# Mutations in a Minibinder Against a CheX-like Domain-Containing Protein

The target was the chemotaxis phosphatase CheX-like domain-containing protein from Actinomycetota.

Target sequence: MTTNPTEDDLKVIAEQVWSSYLDLDGSSPLVPVPAEKHQADVTASVSVTGAWRGHVLVSCSDAASKNVAAALLGIEFDDVAEEDVADALGELANIIGGNVKSLLPEPSALSLPHVHVEGTQGRYPHVTEVCHLDGTWMDESVTVTVLESTTDLAGASA

Starting binder, the first current lead: PKELKERIEKLLNYLEENGDEFTLEDLDEIEKEIDDLGDELYDVVEEEEDEEPSFEEIQMIYDMMNIIREAKFLFKRAMYRAERRERAQ

This is the structural model for those sequences.
């Protein structure tokens, strides 16, 4: 039997990821309510293949992306370079994607993360949305989205 | 391939455990090791292109690629930490 992740699963994962990596002292947690201004300026994604196929996306405002880089690399917000954002959001997508993968049927594999800026958006043909979490972190928009592939390739693999 | 994965995992653990203590000279050597392991992984990937790999082989390759990517990230973080220590002195 196969069960998909739920929004409640994403809330638990996000709480664990933030407390472990992004909000170590607990003063600025990710709040699981939509930000007043929704922004998806940067998106990082990973793909899952195998018994379950799909994608995990982490989207956020430009400011939130810099906050992620500052927290993960231990540098000041004003010192964050563009390549730092790409590296840090990729790491975040990998961490979140790995936690989501742990809820999915085995065997499965997690791809390398891809990071893109709004206007150069990645394309996800033949998917349906399984769930998503809209959150606010330090007044900035952060969204996690789980997409399932609609094409059935599971029985065709070698 | 399993032996390569074990070597990559050991490097990741080394970076995780010692990231606050590396000198810039240590990091220079670590960067070379990351590059060498990356080259070895590239050779493994090329060999798999000649045959259709099993899902297990694909999974192992992705695992190794992700571990190397994480090692590069921790290396970057260790570099920032080493530079910060230099500025504080």
């Amino acid at each position: 039997m196969t069960t998909n992740p739920t929004e409640d699963d994403l809330k638990v994962i996000a709480e664990q990821v933030w407390s472990s990596y992004l909000d170590l002292d607990g003063s600025s947690p990710l709040v699981p309510v939509p930000a007043e201004k929704h922004q998806a300026d940067v998106t990082a994604s990973v793909s899952v293949t195998g018994a379950w196929r799909g994608h995990v996306l982490v989207s956020c405002s430009d400011a939130a992306s810099k906050n992620v880089a500052a927290a993960l690399l231990g540098i000041e917000f004003d010192d964050v370079a563009e390549e730092d954002v790409a590296d840090a959001l990729g790491e975040l997508a990998n961490i979140i994607g790995g936690n989501v993968k742990s809820l999915l049927p085995e065997p499965s594999a997690l791809s390398l993360p891809h990071v893109h800026v709004e206007g150069t958006q990645g394309r996800y043909p033949h998917v349906t949305e399984v769930c998503h979490l809209d959150g606010t972190w330090m007044d900035e928009s952060v969204t996690v989205t789980v997409l399932e592939s609609t094409t059935d390739l599971a029985g065709a693999s070698a | 391939p399993k032996e390569l994965k074990e070597r990559i995992e050991k490097l990741l653990n080394y970076l995780e455990e010692n990231g606050d203590e590396f000198t810039l000279e240590d990091l220079d050597e670590i960067e070379k090791e990351i590059d060498d392991l990356g080259d070895e992984l590239y050779d493994v990937v090329e060999e798999e292109e000649d045959e259709e790999p099993s899902f297990e082989e694909i999974q192992m390759i992705y695992d190794m690629m992700n571990i190397i990517r994480e090692a590069k990230f921790l290396f970057k973080r260790a570099m920032y930490r080493a530079e910060r220590r230099e500025r504080a002195q």

All structures and binding outcomes described here were computed by models, and none was measured in an experiment.

## N66S, E70Y and F73Y

This candidate combined N66S, E70Y and F73Y, all on the binder's third helix, and was predicted to impair binding severely; the starting design remained the current lead. There, the binder's Asn66 side chain hydrogen bonded to the backbone of target Leu110 and packed against Leu112. Binder Glu70 sat near target Glu91, an unfavorable pairing of like charges, and Phe73 packed against target Leu72, Leu73, Asp87, Ala88 and Glu91. The model could not place the three new side chains reliably, so their contacts are unknown. One possible factor is that serine, shorter than asparagine, reached Leu110 and Leu112 less well.

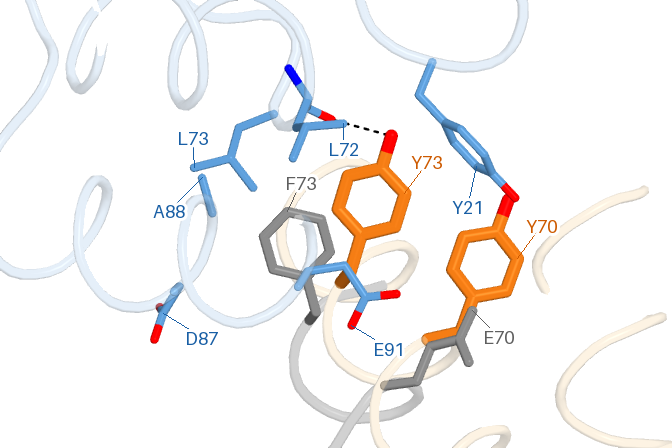
Binder mutations F73Y and E70Y near target Leu72, Leu73, Asp87, Ala88 and Glu91, with old side chains in gray, new ones in orange and target residues in blue. Here and below, any dashes link polar atoms that lie close in one sampled model; the description keeps to bonds found in a majority of the models.

## F55W, Q59K, K76I and R84W

With F55W, Q59K, K76I and R84W on the third helix, the candidate came out behind the current lead in the prediction, and was not adopted. Trp55 kept most of Phe55's contacts with target Gly50, Pro107, Ser108 and Ala109 but lost Thr49. Lys59 still packed on Ala109, without Gln59's hydrogen bond to the Ser108 backbone. Lys76 had formed salt bridges with target Asp84 and Asp87, whereas Ile76 made only slight contact with Leu73 and Asp87. Residue 84 had little contact before and none that lasted after. The loss of positive charge beside two aspartates probably contributed.

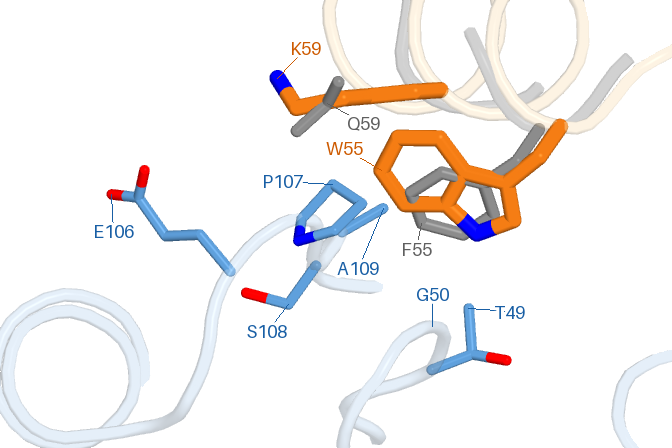
Binder mutations F55W and Q59K near target Thr49, Gly50, Pro107, Ser108 and Ala109.

## F55Y, Y62F and K76I

The candidate carrying F55Y, Y62F and K76I underperformed the current lead in silico by a wide margin and was set aside. Phe55 had packed into the target surface formed by Thr49, Gly50, Pro107, Ser108 and Ala109, Tyr62 had lightly touched the neighboring strand, and Lys76 had paired with Asp84 and Asp87. None of the replacements was positioned with confidence. Isoleucine cannot form Lys76's salt bridges, which may explain part of the deficit, but the three effects cannot be separated.

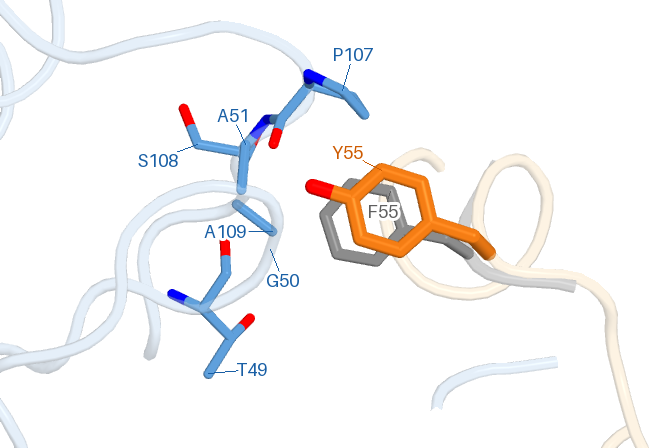
Binder mutation F55Y, laid onto the earlier design's pose, near target Thr49, Gly50, Pro107, Ser108 and Ala109.

## F55P, N66Y and E70H

F55P, N66Y and E70H were combined in a candidate whose predicted binding was much weaker than the current lead's, so none was kept. Pro55 had no lasting contact with the target, in place of Phe55's five. Tyr66 packed on target Asn94 and gave up Asn66's contacts with Leu110 and Leu112, while binder Arg69 lost its packing on Asn94. His70, by contrast, hydrogen bonded to and packed on Glu91. That local gain evidently did not offset the rest; the loss of a large aromatic side chain at position 55 was a likely factor.

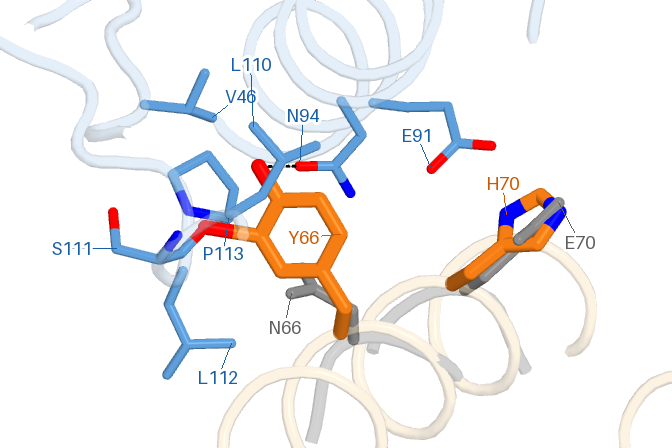
Binder mutations N66Y and E70H near target Glu91, Asn94, Leu110 and Leu112.

## R69K, E70W and R84H

The candidate with R69K, E70W and R84H was computed to be about level with the current lead, which stayed in place. Lys69 retained Arg69's salt bridge with target Glu91 and its packing on Pro113, but not its packing on Asn94 and Leu112. Trp70 packed on Glu91 where Glu70 had placed a like charge, and binder Asn66 gained a hydrogen bond to Asn94. His84 made no steady contact. Relief of the charge clash may have balanced the contacts lost by the smaller Lys69.

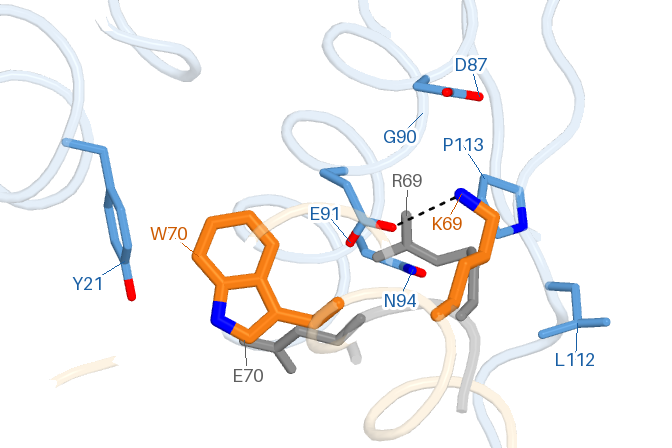
Binder mutations R69K and E70W near target Asp87, Glu91, Asn94, Leu112 and Pro113.

## R69K, K76D, Y80W and R84T

Joining R69K to K76D, Y80W and R84T gave a candidate predicted to impair binding greatly, and the current lead was unchanged. Lys76 had bridged to target Asp84 and Asp87, and Tyr80 had packed on Leu73, Ile75 and Asp84 while hydrogen bonding to Asp84. The model gave no dependable position for any replacement. A plausible reason is K76D, which set a negative charge facing two target aspartates, although the other mutations may also have contributed.

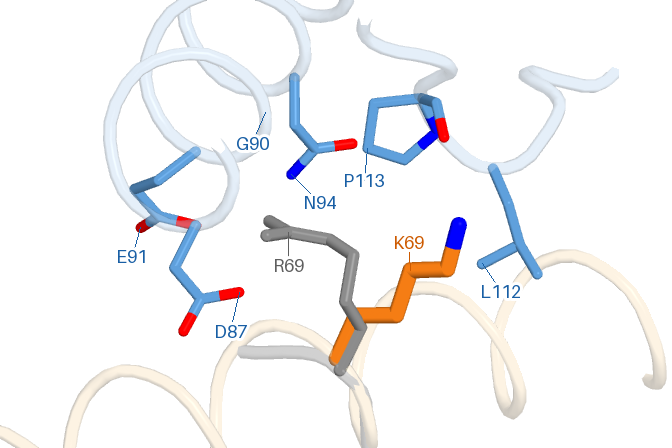
Binder mutation R69K, laid onto the earlier design's pose, near target Glu91, Asn94, Leu112 and Pro113.

## Q59H, R69H and F73R

Carrying Q59H, R69H and F73R, this candidate fell far behind the current lead in the prediction and was not taken forward. The originals had made a hydrogen bond to the Ser108 backbone (Gln59), a salt bridge with Glu91 (Arg69) and broad packing around Leu72, Leu73 and Ala88 (Phe73). The new side chains could not be located with confidence. Replacing Phe73 with a charged arginine probably suited the target's two leucines poorly.

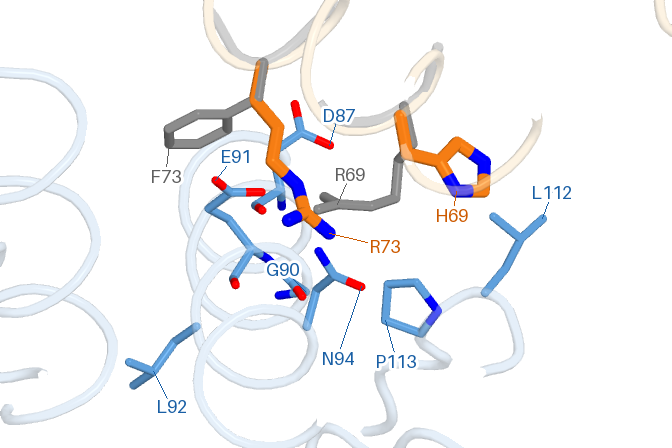
Binder mutations F73R and R69H, laid onto the earlier design's pose, near target Asp87, Glu91, Asn94 and Leu112.

## Q59K, E70R and R77K

Q59K, E70R and R77K together made a candidate that was predicted to improve binding, and all three mutations were carried into the current lead. Arg70 formed a salt bridge with target Glu91, where Glu70 had been a like-charged neighbor. Lys77 packed on Leu72 as well as Leu73, and Asn66 gained a hydrogen bond to Asn94. Lys59 packed on Ser108 and Ala109 but lost Gln59's hydrogen bond and lay near Lys101, another positive charge. The charge reversal at position 70 is the most natural explanation, though no variant isolated it.

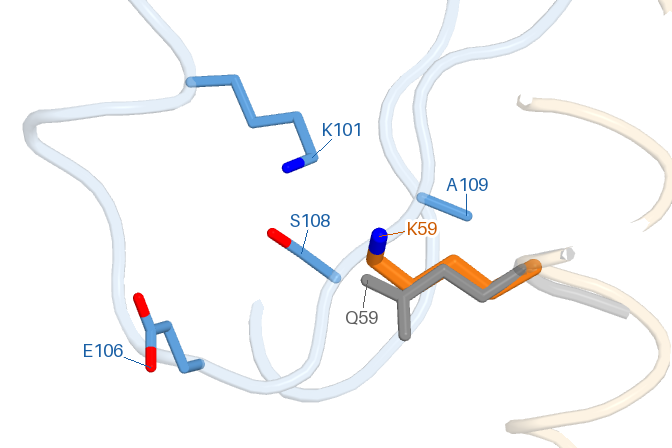
Binder mutation Q59K near target Lys101, Glu106, Ser108 and Ala109.

## F22L, E48A, Y62L and M65Q

The next candidate added F22L, E48A, Y62L and M65Q, outperformed the current lead in silico, and replaced it with all four mutations retained. Residues 22 and 48, outside the third helix, had no steady target contact before or after. Leu62 lightly touched target Ala109, Leu110 and Ser111, where Tyr62 had packed on Ser111. Gln65 still packed on Leu112, as Met65 had, and binder Arg69 gained a hydrogen bond to Asn94. These small shifts do not clearly account for the gain.

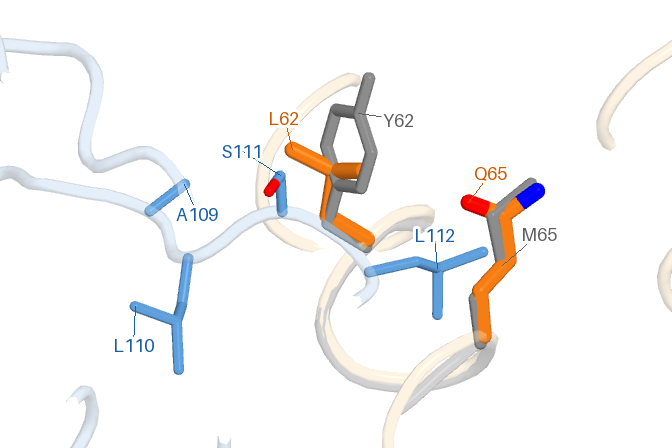
Binder mutations Y62L and M65Q near target Ala109, Leu110, Ser111 and Leu112.

## P53L, Q65S, F73M and K77R

P53L, Q65S, F73M and K77R yielded a candidate computed to be highly unfavorable relative to the current lead, which was retained. Met73 kept contact with target Leu72 and Glu91 but lost Leu73, Asp87 and Ala88. Arg77 gained hydrogen bonds to the backbone of Ala71 and Leu72, and Ser65 still packed on Leu112. Arg69 exchanged its Asn94 and Leu112 contacts for others around Ala86, Asp87 and Gly90. Residue 53 touched nothing steadily. The reduced packing at position 73 probably outweighed Arg77's new bonds.

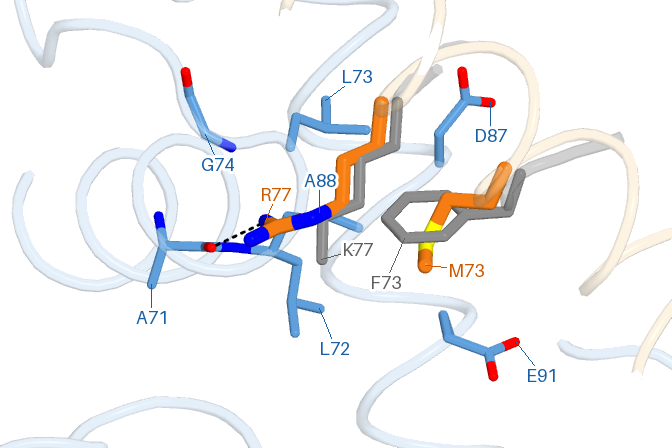
Binder mutations F73M and K77R near target Ala71, Leu72, Leu73, Asp87, Ala88 and Glu91.

## I8A, D26Q and I30V

I8A on the binder's first helix, with D26Q and I30V on its second, gave predicted binding essentially equal to that of the current lead, which was kept. None of the three positions had a steady target contact before or after mutation. Their distance from the interface offers a simple reason for the small effect.

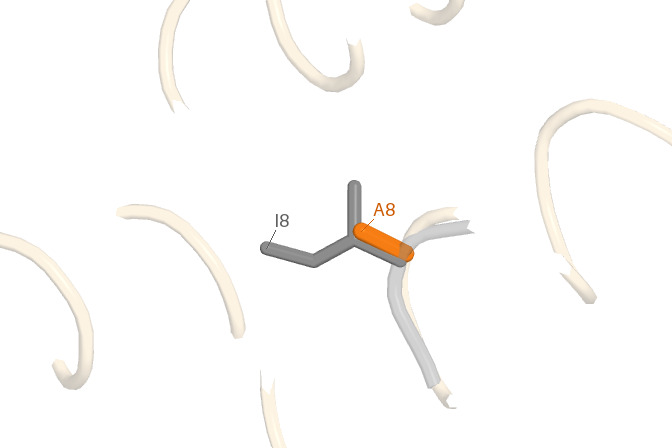
Binder mutation I8A, with no target residue close enough to be drawn.

## R69K, K76M and Y80I

Predicted binding was far weaker for the candidate bearing R69K, K76M and Y80I, and the current lead stood. Lys69 lost both the salt bridge with target Glu91 and the hydrogen bond to Asn94. Met76 packed on Leu73 and Asp87 without salt bridges, and Ile80 packed on Leu73 and Ile75 without Tyr80's hydrogen bond to Asp84. Lys59 gained a hydrogen bond to the Ser108 backbone. The combined loss of polar and charged contacts with acidic target residues is a reasonable explanation.

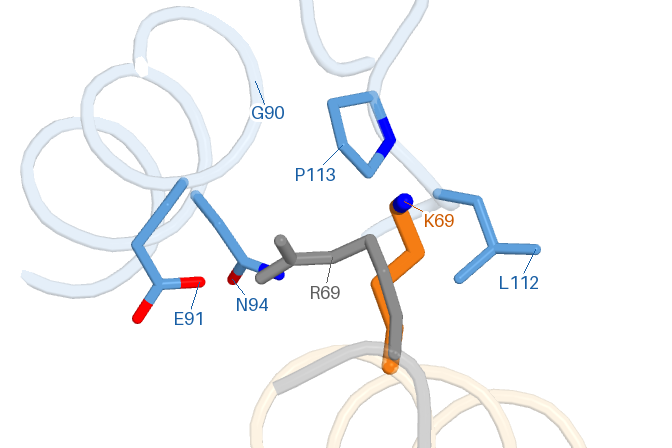
Binder mutation R69K near target Gly90, Glu91, Asn94, Leu112 and Pro113.

## Q65H, Y80F and R84V

Q65H, Y80F and R84V produced a candidate that lagged far behind the current lead in the prediction and was not adopted. His65 packed on target Leu112 just as Gln65 had. Phe80 kept its packing on Leu73 and Ile75 but lost the contacts with Asp84, including the hydrogen bond. Val84 lost Arg84's hydrogen bond to the Gly74 backbone. The two missing hydrogen bonds probably mattered, but their separate shares are unknown.

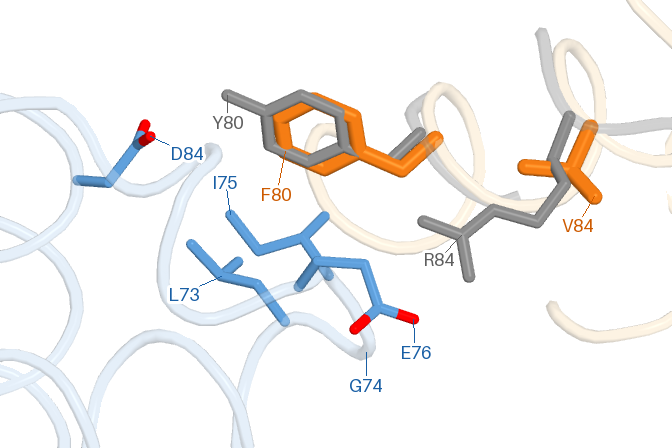
Binder mutations Y80F and R84V near target Leu73, Gly74, Ile75 and Asp84.

## K59Y, R69H, K76H and K77L

This candidate, with K59Y, R69H, K76H and K77L, was predicted to impair binding by a large margin, leaving the current lead as it was. Arg69 and Lys76 had formed salt bridges with target Glu91, Asp84 and Asp87, while Lys77 had packed on Leu73 and Lys59 on Ser108 and Ala109. The replacements had no trustworthy placement. The set removed much of the binder's positive charge facing acidic residues, a likely but unproven cause.

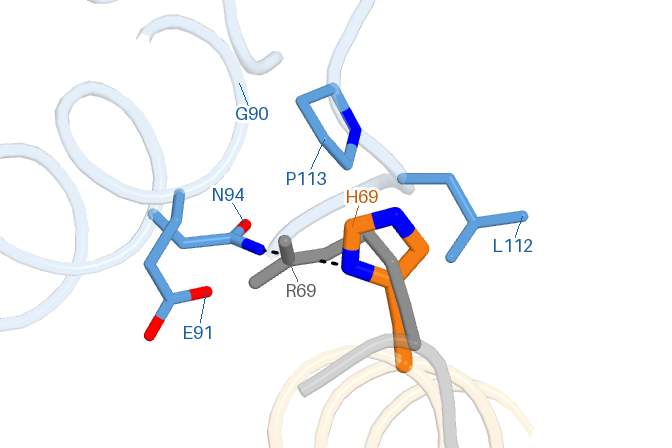
Binder mutation R69H near target Gly90, Glu91, Asn94, Leu112 and Pro113.

## N66W, K76N, K77M and Y80R

The candidate with N66W, K76N, K77M and Y80R underperformed heavily in silico, and the current lead was kept. Asn66 had hydrogen bonded to target Asn94 and to the backbone of Leu110 and Ser111; Lys76 had bridged to Asp84 and Asp87; and Tyr80 had joined packing to a hydrogen bond with Asp84. The model was unsure where the new side chains lay. Neutral asparagine at position 76 could not restore the lost salt bridges, a probable part of the penalty.

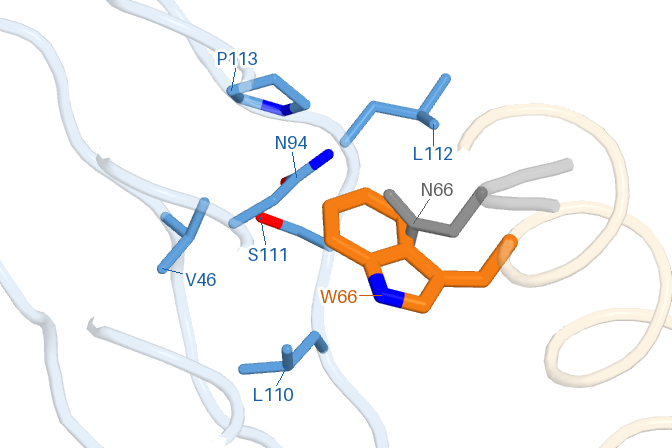
Binder mutation N66W near target Asn94, Leu110, Ser111 and Leu112.

## L62F, F73Y, K76F and K77E

L62F, F73Y, K76F and K77E were tested together, and the candidate was computed to be far less favorable than the current lead, so none was retained. Phe73 and Lys77 had packed against target Leu73, and Lys76 had joined that packing to its salt bridges with Asp84 and Asp87. No reliable contacts could be assigned to the new residues. Losing one positive charge and adding a negative one near this acidic surface probably hurt.

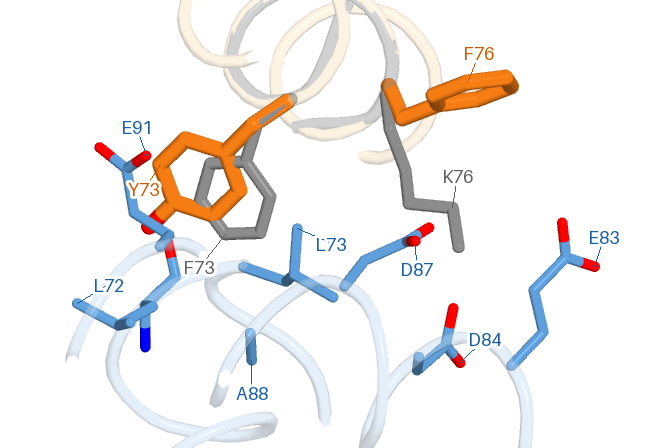
Binder mutations F73Y and K76F, laid onto the earlier design's pose, near target Leu72, Leu73, Asp84, Asp87 and Glu91.

## F55Y, R69K and K77E

The candidate combining F55Y, R69K and K77E came out well behind in the prediction, and the current lead remained. Tyr55 gained a hydrogen bond to the backbone of target Thr49 but no longer packed on Ser108 or Ala109. Lys69 lost the salt bridge with Glu91 and the hydrogen bond to Asn94, and Asn66 also lost its bond to Asn94. Glu77 still packed on Leu73. The lost polar contacts around Glu91 and Asn94 may have outweighed Tyr55's gain.

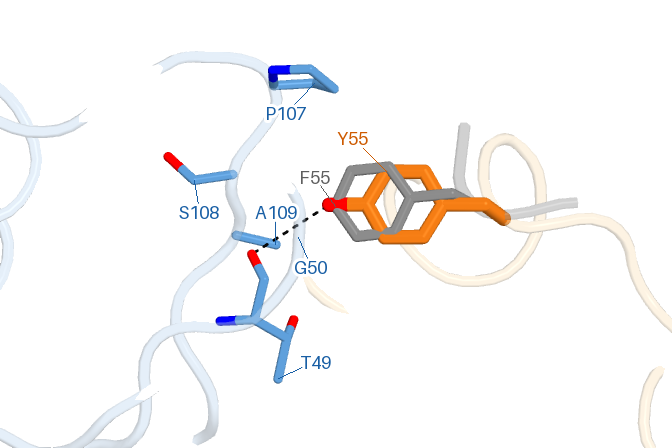
Binder mutation F55Y near target Thr49, Gly50, Pro107, Ser108 and Ala109.

## K59L, L62M, F73Y and K76R

K59L, L62M, F73Y and K76R formed a candidate with much weaker predicted binding than the current lead, which was not replaced. Arg76 formed salt bridges with target Glu83, Asp84 and Asp87, one more than Lys76, and Tyr73 hydrogen bonded to the Leu72 backbone. Leu59 and Met62 also widened their packing. However, Tyr73 lost Asp87 and Ala88, and Phe55 lost Thr49, Pro107 and Ser108. The disturbed aromatic packing may explain the result, despite the added contacts.

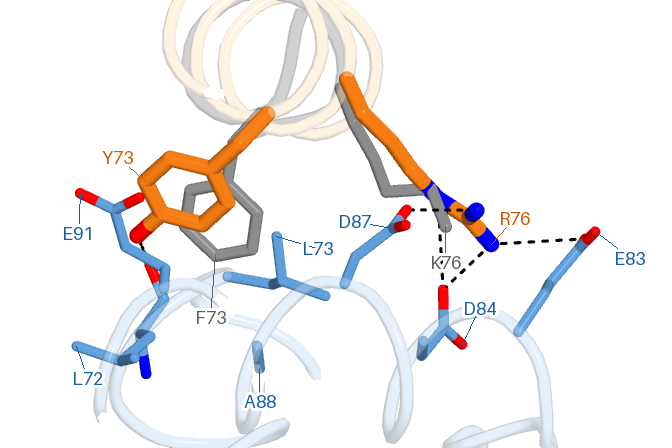
Binder mutations F73Y and K76R near target Leu72, Leu73, Glu83, Asp84, Asp87 and Ala88.

## The Final Design

The best design overall was the lead that included F22L, E48A, Q59K, Y62L, M65Q, E70R and R77K. Its predicted binding was far stronger than that of the starting design.

Final binder: PKELKERIEKLLNYLEENGDELTLEDLDEIEKEIDDLGDELYDVVEEAEDEEPSFEEIKMILDMQNIIRRAKFLFKKAMYRAERRERAQ

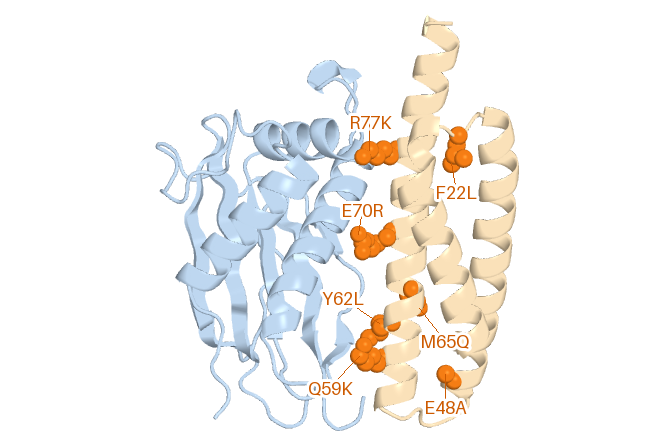
The whole final complex, with the target in pale blue, the binder in pale orange and the side chains that differ from the start as orange spheres.

## What This Target Wants From a Binder

The predictions favored a single binder helix that combined aromatic packing with positive charge. Phe55 suited the surface around target Thr49, Gly50, Pro107, Ser108 and Ala109, and Phe73 suited Leu72, Leu73 and Ala88. Every candidate that replaced either one scored behind its lead, though always alongside other mutations. Tyr80 appeared to need both its ring, against Leu73 and Ile75, and its hydrogen bond to Asp84.

Positive charge was favored opposite the target's acidic residues. Lys76 paired with Asp84 and Asp87, and no candidate that changed it kept pace, even with arginine there. Arg69 served Glu91 and Asn94; lysine was tolerated in one combination but not in three others. At position 70, arginine accompanied a gain and tryptophan a neutral result, while tyrosine and histidine appeared in losing sets. Asn66, a compact polar residue, fitted Asn94 and the backbone of Leu110 and Ser111 better than the serine, tyrosine or tryptophan sets did.

Other positions taught less. Lysine was acceptable at 59 and 77, and leucine at 62 and glutamine at 65 belonged to an improved set, but their individual effects remain unknown. Changes at positions 8, 26 and 30, away from the target, made little difference.

The predictions therefore advise against placing negative charge near Asp84, Asp87 and Glu91, giving up the aromatic residues at 55, 73 and 80, or trading Lys76 for a neutral side chain. They also caution that an added contact does not guarantee stronger predicted binding when neighboring packing is lost.